# Antibody mutations against a pectin degradation protein

An arginine on a strand of the target, a pectin degradation protein from Archaea, meets a tyrosine, a glutamate and a leucine of the starting antibody Fv. Around it lie a second arginine and several glutamate-bearing loops. All structures and effects on binding here are a prediction model's presumably reasonable guesses, not measurements.

Target sequence: MNVTEWDDPDRIDDLPGGERRVLAATDELMLVHYSLEAGAEGEPHAHDETTQATFVIEGALELRGERSRTLEAGDSYVVPPGTVHGVRALEPCRVIDAFTPPLGAYTSE

Starting design: VH: QVQLVQSGAEVKKPGASVKVSCKAFGYTFTDAYMHWVRQAPGQGLEWVGWINPSGSMTKYAQKFQGRVTMTRDTSISTAYMELSRLRSDDTAVYYCAREMLGPGGDGLDVWGQGTMVTVSS VL: DIQMTQSPSSVSASVGDRVTIACRASQDVYILLNWYQQRPGKAPQLLIYATDKLQSGVPSRFSGSGSGTDFTLTINSLQPEDFATYYCQQGWSLPWTFGGGTKLEIK

Computed backbone of the complex, before any changes:
């Protein structure tokens, strides 16, 4: 059982328009927290092998892709491998992403 | 009411830099992205880049990467585009244009009047 | 980069005609397609955003349709003030890219 405390994350990255905090991770699953300012934008992308689940903790997030949707606190979505999607924070947001399998670019090296 | 007012025309020599200003009126400046689009004489529209509402993110078209800098000063509701190492094919009208932050994307709904930048030896 | 191809490059039509302008994206842009009108010597003006939504103040004779890679601007009952160049623009992916434009000439 791997436990990660908020104040002792696996990794913190500063981003243009936000912060990425890599939390609990195993070979099979990874949790990542994002803090995003209003107007932060994730370019459209797809994950070749990874399923992404996203939960909105706070704020409003626009999901762009096959379906355009505004999501608010408490809302969630799942993106299968190969599905192109993009996001835009409509107000300051906090979200949790779960990735299975984990994204290699976010791992501690 | 809502409008973008740009600085005046510029004549520059090759190798110089130009900085164009765009002052916003009639809306909350930090509710929108500011885009820059240029148009060479007799030609179509070419996206140069944008700066996000807070000024923390910029994106530039690849051909301008390394030569363009976009900034904003929220205290005076003004955005800037600086283009360096000018050459004759940079001669164009440069427009600022806003994109309101909101669901579904609203496109570039308000444009400045344009600033002619002429680069000649 | 996503290439936007407009056709025709120019069209001549009479007042009262129906005109259509096509725009094709080199890859899927979903519904994130905008249309602009540019009158000679003026800045572009937004006509339609998100494929089919009219910008405030745009006459209802303008309409947009399409999705994915194929889009159309339609002007019903052409008016003299519609003499202009029209551009499509994808807003899906950076860099934003414009079509080459369609010059509409009124006979």
């Amino acid at each position: 059982m791997n436990v990660t405390e908020w104040d002792d994350p696996d990794r913190i990255d500063d981003l243009p328009g936000g912060e990425r905090r890599v939390l609990a991770a195993t070979d099979e699953l990874m949790l990542v927290h994002y803090s995003l300012e209003a107007g932060a934008e994730g370019e459209p992308h797809a994950h070749d092998e990874t399923t992404q689940a996203t939960f909105v903790i706070e704020g409003a997030l626009e999901l762009r892709g096959e379906r355009s949707r505004t999501l608010e606190a408490g809302d969630s979505y799942v993106v299968p491998p190969g599905t192109v999607h993009g996001v835009r924070a409509l107000e300051p947001c906090r979200v949790i992403d779960a990735f299975t399998p984990p994204l290699g670019a976010y791992t501690s090296e | 009411q809502v409008q973008l007012v740009q600085s005046g025309a510029e004549v520059k020599k090759p190798g110089a830099s130009v900085k164009v200003s765009c002052k916003a009126f009639g809306y909350t400046f930090t509710d929108a992205y500011m885009h820059w689009v240029r148009q060479a004489p007799g030609q179509g529209l070419e996206w140069v880049g944008w700066i996000n509402p807070s000024g923390s993110m910029t994106k530039y078209a690849q051909k301008f990467q390394g030569r363009v800098t976009m900034t904003r000063d929220t205290s005076i509701s003004t955005a800037y585009m600086e283009l360096s190492r000018l050459r004759s094919d940079d001669t164009a009208v440069y427009y600022c244009a806003r994109e309101m932050l909101g669901p579904g994307g609203d496109g570039l709904d308000v444009w400045g009047q344009g600033t002619m930048v002429t680069v000649s030896s | 980069d996503i290439q936007m191809t407009q056709s025709p490059s120019s069209v001549s039509a009479s007042v009262g005609d129906r005109v259509t302008i096509a725009c094709r994206a080199s890859q899927d842009v979903y519904i994130l397609l905008n249309w602009y009108q540019q009158r000679p010597g003026k800045a572009p003006q937004l006509l339609i955003y998100a494929t089919d939504k009219l910008q405030s103040g745009v006459p209802s004779r303008f309409s947009g349709s399409g999705s994915g890679t194929d889009f159309t601007l339609t002007i019903n009952s052409l008016q003299p003030e519609d003499f202009a160049t029209y551009y499509c623009q994808q807003g899906w992916s950076l860099p934003w890219t414009f079509g080459g434009g369609t010059k509409l000439e009124i006979k």

The prefixes H: and L: mark the antibody's heavy and light chains, and residues without a prefix belong to the target. Numbering is sequential along each chain. Each round mutates the current lead, the best design so far.

## Round 1: L:Leu94Lys

L:Leu94, in CDR-L3, rests against Glu43. What does a lysine do beside this acidic loop?

Computed binding goes down sharply, and the starting design stays the current lead. The variant has no reliable predicted pose, so contacts cannot explain why a plausible charge match fails.

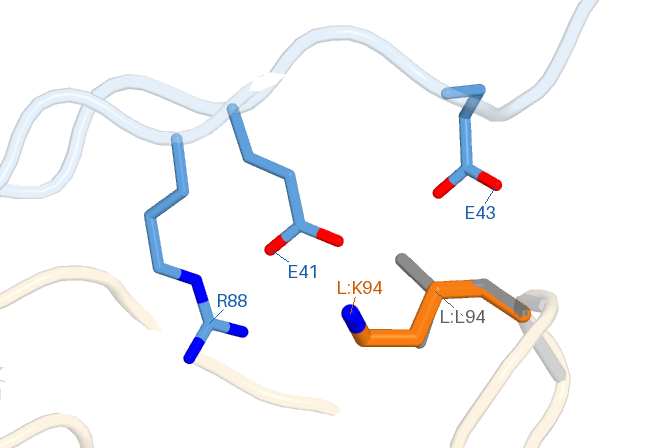
L:Leu94Lys overlaid on the earlier pose, with the old side chain gray, the new one orange, and target Glu41, Glu43 and Arg88 blue. Only one of the repeated predictions is pictured each time, with dashes for its possible hydrogen bonds; a bond that most other predictions lack is treated as absent in the text.

## Round 2: H:Leu101Val

H:Leu101, in CDR-H3, nestles against Ala38, Gly39, Arg88 and Leu90. How does valine compare?

It scores far below the current lead and cannot be placed with confidence. Valine is also hydrophobic, but probably too short to span these residues.

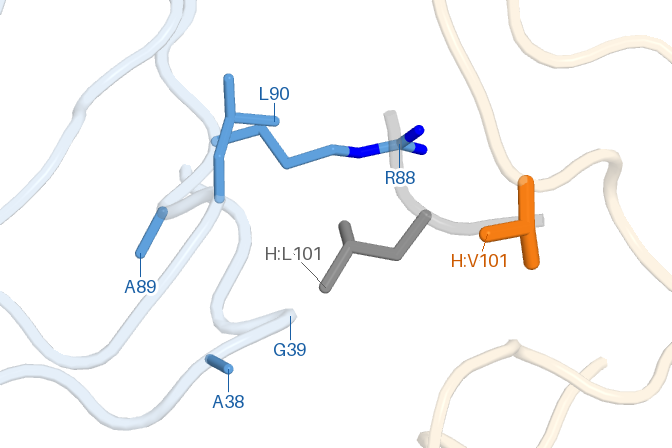
H:Leu101Val overlaid on the earlier pose, near Ala38, Gly39, Arg88 and Leu90.

## Round 3: L:Leu32Phe

L:Leu32, in CDR-L1, only grazes Arg64. What happens with phenylalanine?

The mutation is computed to be favorable and joins the current lead. The ring lies against Arg64, plausibly because a broad aromatic face suits arginine's flat, positively charged group.

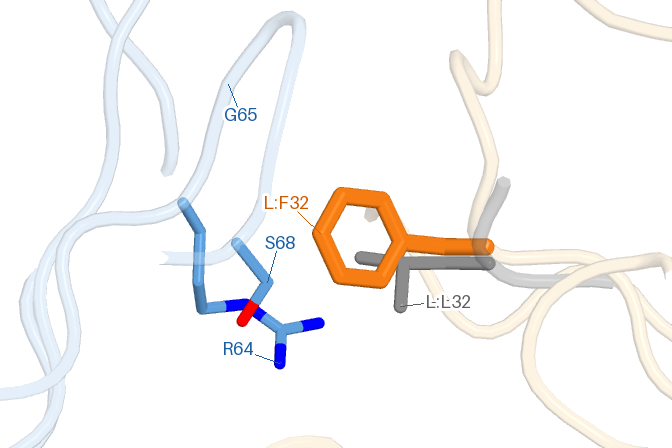
L:Leu32Phe with Arg64, Gly65 and Ser68.

## Round 4: L:Phe32Ala

L:Phe32 now leans on Arg64. How does alanine fare there?

Computed binding falls steeply, so phenylalanine stays. No dependable pose emerges, and a methyl group presumably cannot reach the arginine that leucine grazes and phenylalanine covers.

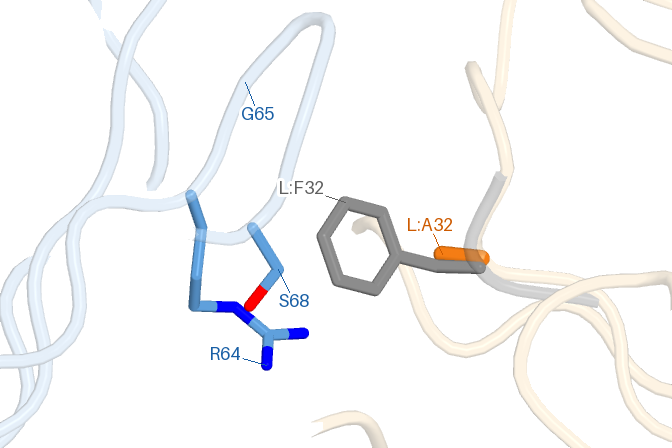
L:Phe32Ala overlaid on the earlier pose, near Arg64, Gly65 and Ser68.

## Round 5: H:Gly102Phe

H:Gly102, in CDR-H3, makes only glancing contact with Glu62 and Leu90. What does adding a ring do?

The variant scores far below the current lead, and its placement is uncertain. The ring may lack room, or the loop may need glycine's backbone freedom.

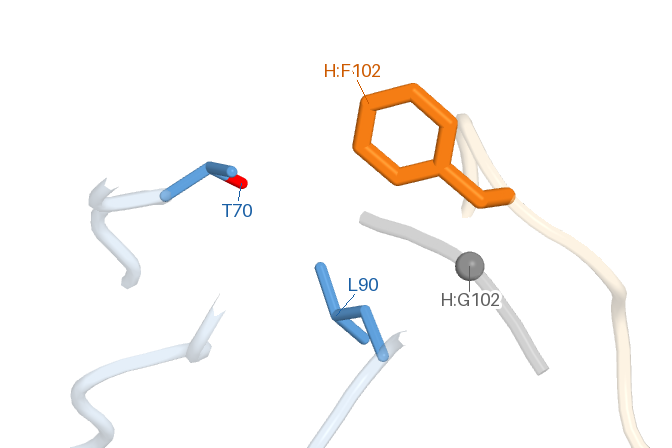
H:Gly102Phe overlaid on the earlier pose, near Thr70 and Leu90.

## Round 6: H:Asp106Leu

In the current lead, H:Asp106 of CDR-H3 forms a salt bridge with Arg64. What follows when leucine replaces it?

The mutation is computed to be strongly unfavorable, leaving no trustworthy pose. A likely cost is putting a nonpolar group where a carboxylate balances the arginine's charge.

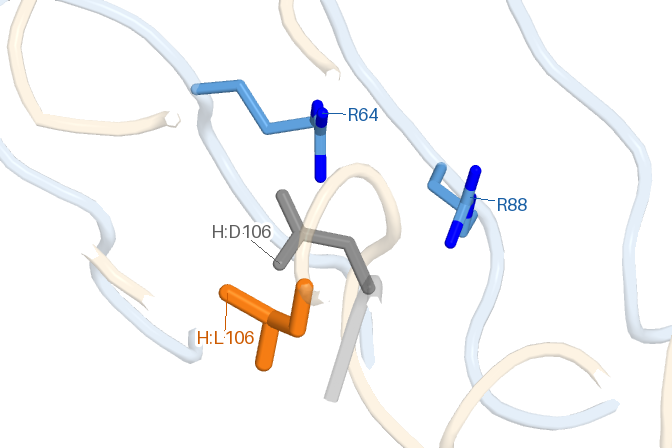
H:Asp106Leu overlaid on the earlier pose, near Arg64 and Arg88.

## Round 7: H:Asn52His

H:Asn52, in CDR-H2, hydrogen-bonds to Glu37. How does histidine compare?

Computed binding goes far down, and the complex is not confidently modelled. Histidine can also donate a hydrogen bond, but its bulkier ring may put the donor out of position.

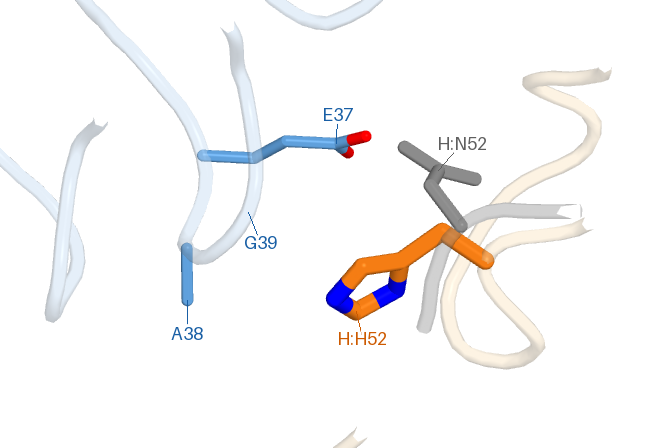
H:Asn52His overlaid on the earlier pose, near Glu37, Ala38 and Gly39.

## Round 8: L:Gly91Tyr

L:Gly91, in CDR-L3, hydrogen-bonds to Arg64 through its backbone. What does a tyrosine side chain do here?

It scores far below the current lead, with no reliable pose. Although tyrosine has the same backbone atoms, its bulk may crowd Arg64 or reshape the loop.

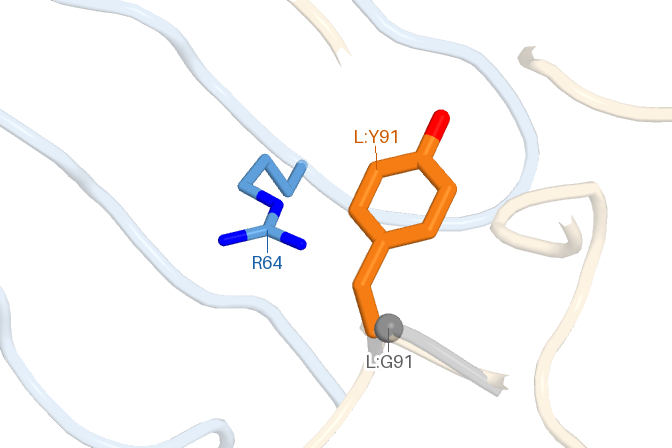
L:Gly91Tyr with Arg64.

## Round 9: H:Tyr33Gly

H:Tyr33, in CDR-H1, lies against Gly39 and Arg88, hydrogen-bonding to the glycine's backbone and to the arginine. What happens on changing it to glycine?

The change is computed to be highly unfavorable. No convincing pose remains, probably because a side chain linking a target loop and strand is gone.

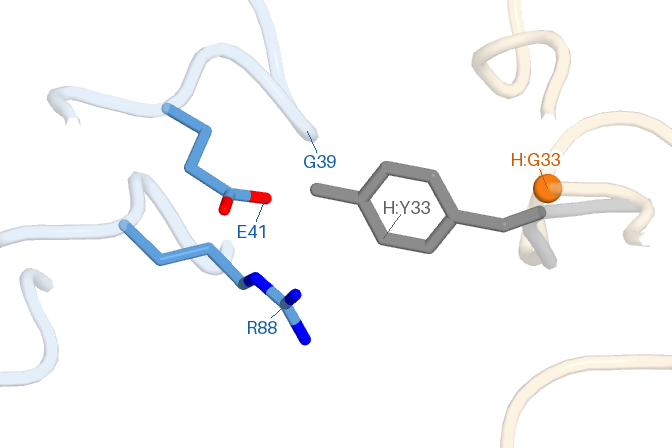
H:Tyr33Gly overlaid on the earlier pose, near Gly39, Glu41 and Arg88.

## Round 10: H:Met57Leu

H:Met57, in CDR-H2, touches Pro16 and Ala40 in the current lead. How does leucine fare?

Computed binding goes down by a wide margin. Leucine keeps Pro16 but loses Ala40, and the backbone hydrogen bond from H:Gly104 to Glu62 also disappears. Methionine's longer, unbranched chain may be what reaches both target loops.

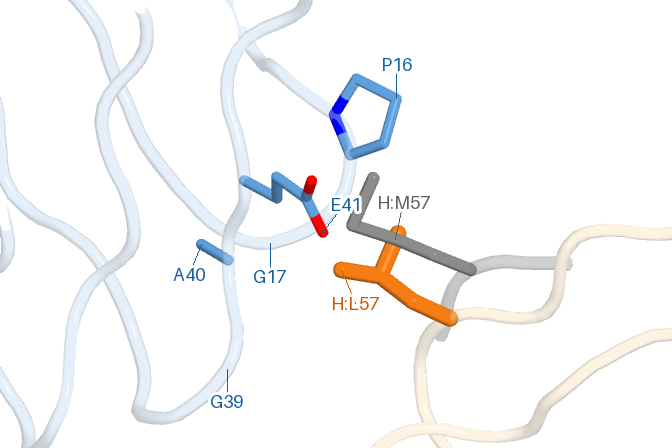
H:Met57Leu with Pro16, Gly17 and Ala40.

## Round 11: H:Leu101Gly

H:Leu101 still sits against Ala38, Gly39, Arg88 and Leu90. What is the effect of glycine?

The variant scores far below the current lead and has no settled pose. As with valine, lost nonpolar contact is the likely cause, perhaps compounded by a looser loop.

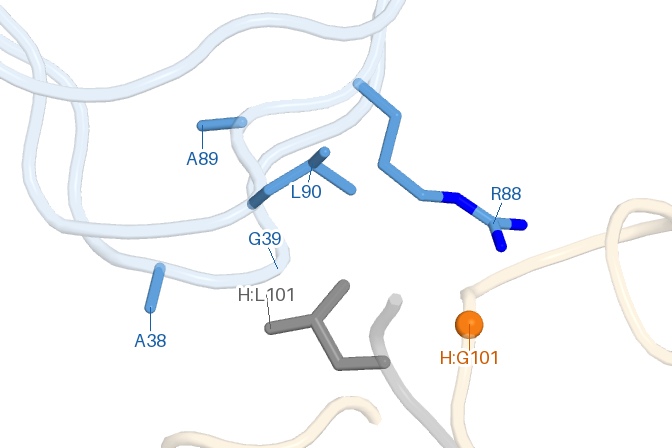
H:Leu101Gly overlaid on the earlier pose, near Ala38, Gly39, Arg88 and Leu90.

## Round 12: L:Leu94Lys

In the current lead, which carries L:Phe32, L:Leu94 only brushes Glu43. What does lysine do in this setting?

Computed binding goes up, and the mutation is carried forward. L:Lys94 forms a salt bridge with Glu41, apparently outweighing its closeness to the like-charged Arg88, and H:Trp50 gains contact with Glu41.

The same mutation scores far below the start in round 1, and the two backgrounds differ only by L:Leu32Phe. The phenylalanine may steady the pose enough for the salt bridge to form, though the contacts do not establish this.

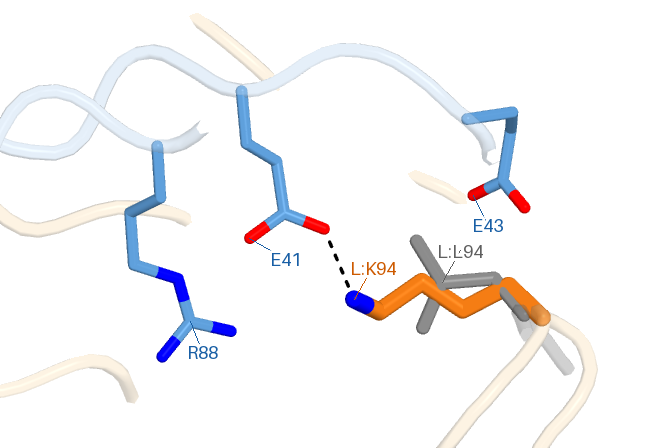
L:Leu94Lys with Glu41, Glu43 and Arg88.

## Round 13: H:Trp50Leu

H:Trp50, in CDR-H2, now rests on Glu41. How does leucine compare?

It scores below the current lead. Leucine makes no consistent target contact, H:Tyr33 loses its hydrogen bond to Arg88, and H:Met57 leaves Gly17 and Ala40. Gains elsewhere, H:Asp106 pairing with Arg64 and L:Phe32 touching Ser68, do not compensate. The large ring may help seat the neighboring heavy-chain residues.

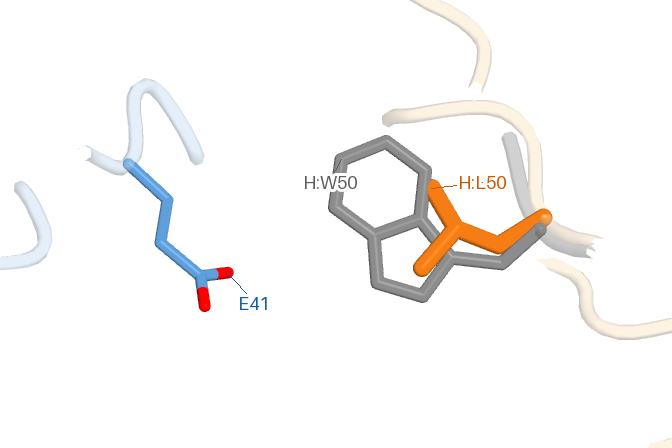
H:Trp50Leu with Glu41.

## Round 14: H:Tyr33Asn

H:Tyr33 retains its packing and hydrogen bonds with Gly39 and Arg88. What happens with asparagine?

The mutation is computed to be very unfavorable, and the pose is uncertain. Together with the glycine result, this suggests that the position needs tyrosine's reach and ring surface, beyond polarity alone.

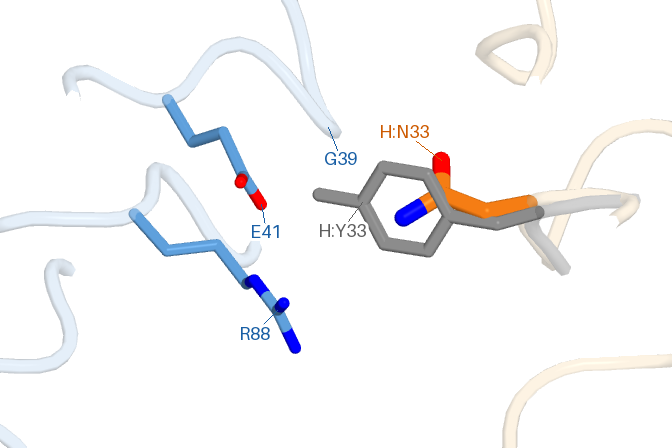
H:Tyr33Asn overlaid on the earlier pose, near Gly39, Glu41 and Arg88.

## Round 15: H:Leu101Pro

H:Leu101 spans the patch of Ala38, Gly39, Arg88 and Leu90. What does proline do there?

Computed binding drops greatly, so leucine stays. Proline keeps no steady hold on the target, although the salt bridge from H:Asp106 to Arg64 returns. Like valine and glycine, it probably lacks the reach, and it also constrains the backbone.

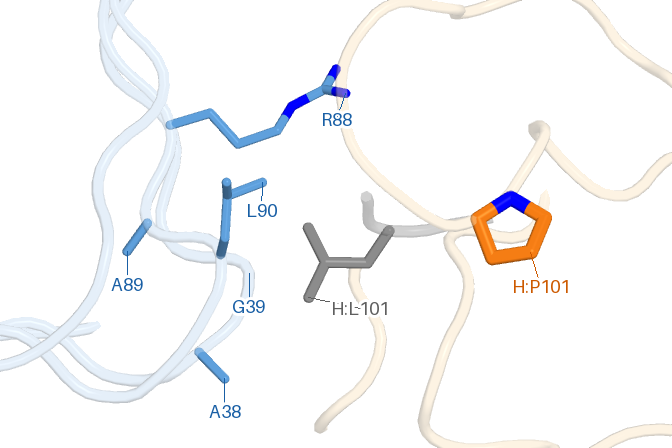
H:Leu101Pro with Ala38, Gly39, Arg88 and Leu90.

## The resulting design: L:Leu32Phe/L:Leu94Lys

The best design carries these two light-chain mutations and scores far above the start. Its interface is predicted with moderate confidence.

Final design: VH: QVQLVQSGAEVKKPGASVKVSCKAFGYTFTDAYMHWVRQAPGQGLEWVGWINPSGSMTKYAQKFQGRVTMTRDTSISTAYMELSRLRSDDTAVYYCAREMLGPGGDGLDVWGQGTMVTVSS VL: DIQMTQSPSSVSASVGDRVTIACRASQDVYIFLNWYQQRPGKAPQLLIYATDKLQSGVPSRFSGSGSGTDFTLTINSLQPEDFATYYCQQGWSKPWTFGGGTKLEIK

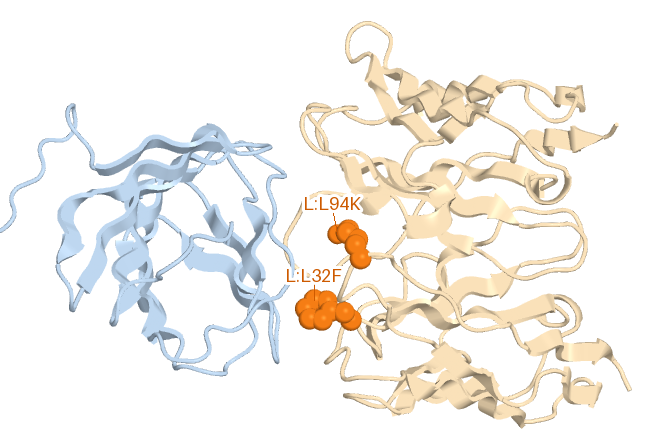
The whole final complex, with the target pale blue, the binder pale orange and the L:Leu32Phe/L:Leu94Lys side chains as orange spheres.

## What this target wants from a binder

Around Gly39 and Arg88, the predictions favor the hydrogen-bonding ring of H:Tyr33 and the full nonpolar reach of H:Leu101. H:Glu99, never varied, adds a salt bridge to Arg88. At Arg64 they favor an aromatic L:Phe32, an unobstructed backbone at L:Gly91, and aspartate over leucine at H:106, although that salt bridge comes and goes and is absent from the final model.

Along the acidic loop, the favored partners are the compact donor H:Asn52 for Glu37, and the broad H:Trp50 and positive L:Lys94 for Glu41. The lysine is favored only in the background containing L:Phe32. The untested H:Ser54 and H:Ser56 also hydrogen-bond to Glu37, and H:Lys59 pairs with Glu43. A flexible H:Met57 suits Pro16, Gly17 and Ala40.

The predictions argue against shrinking the packing residues or putting rings at H:Gly102 and L:Gly91. Even conservative swaps, such as H:Leu101Val and H:Met57Leu, carry a large computed cost.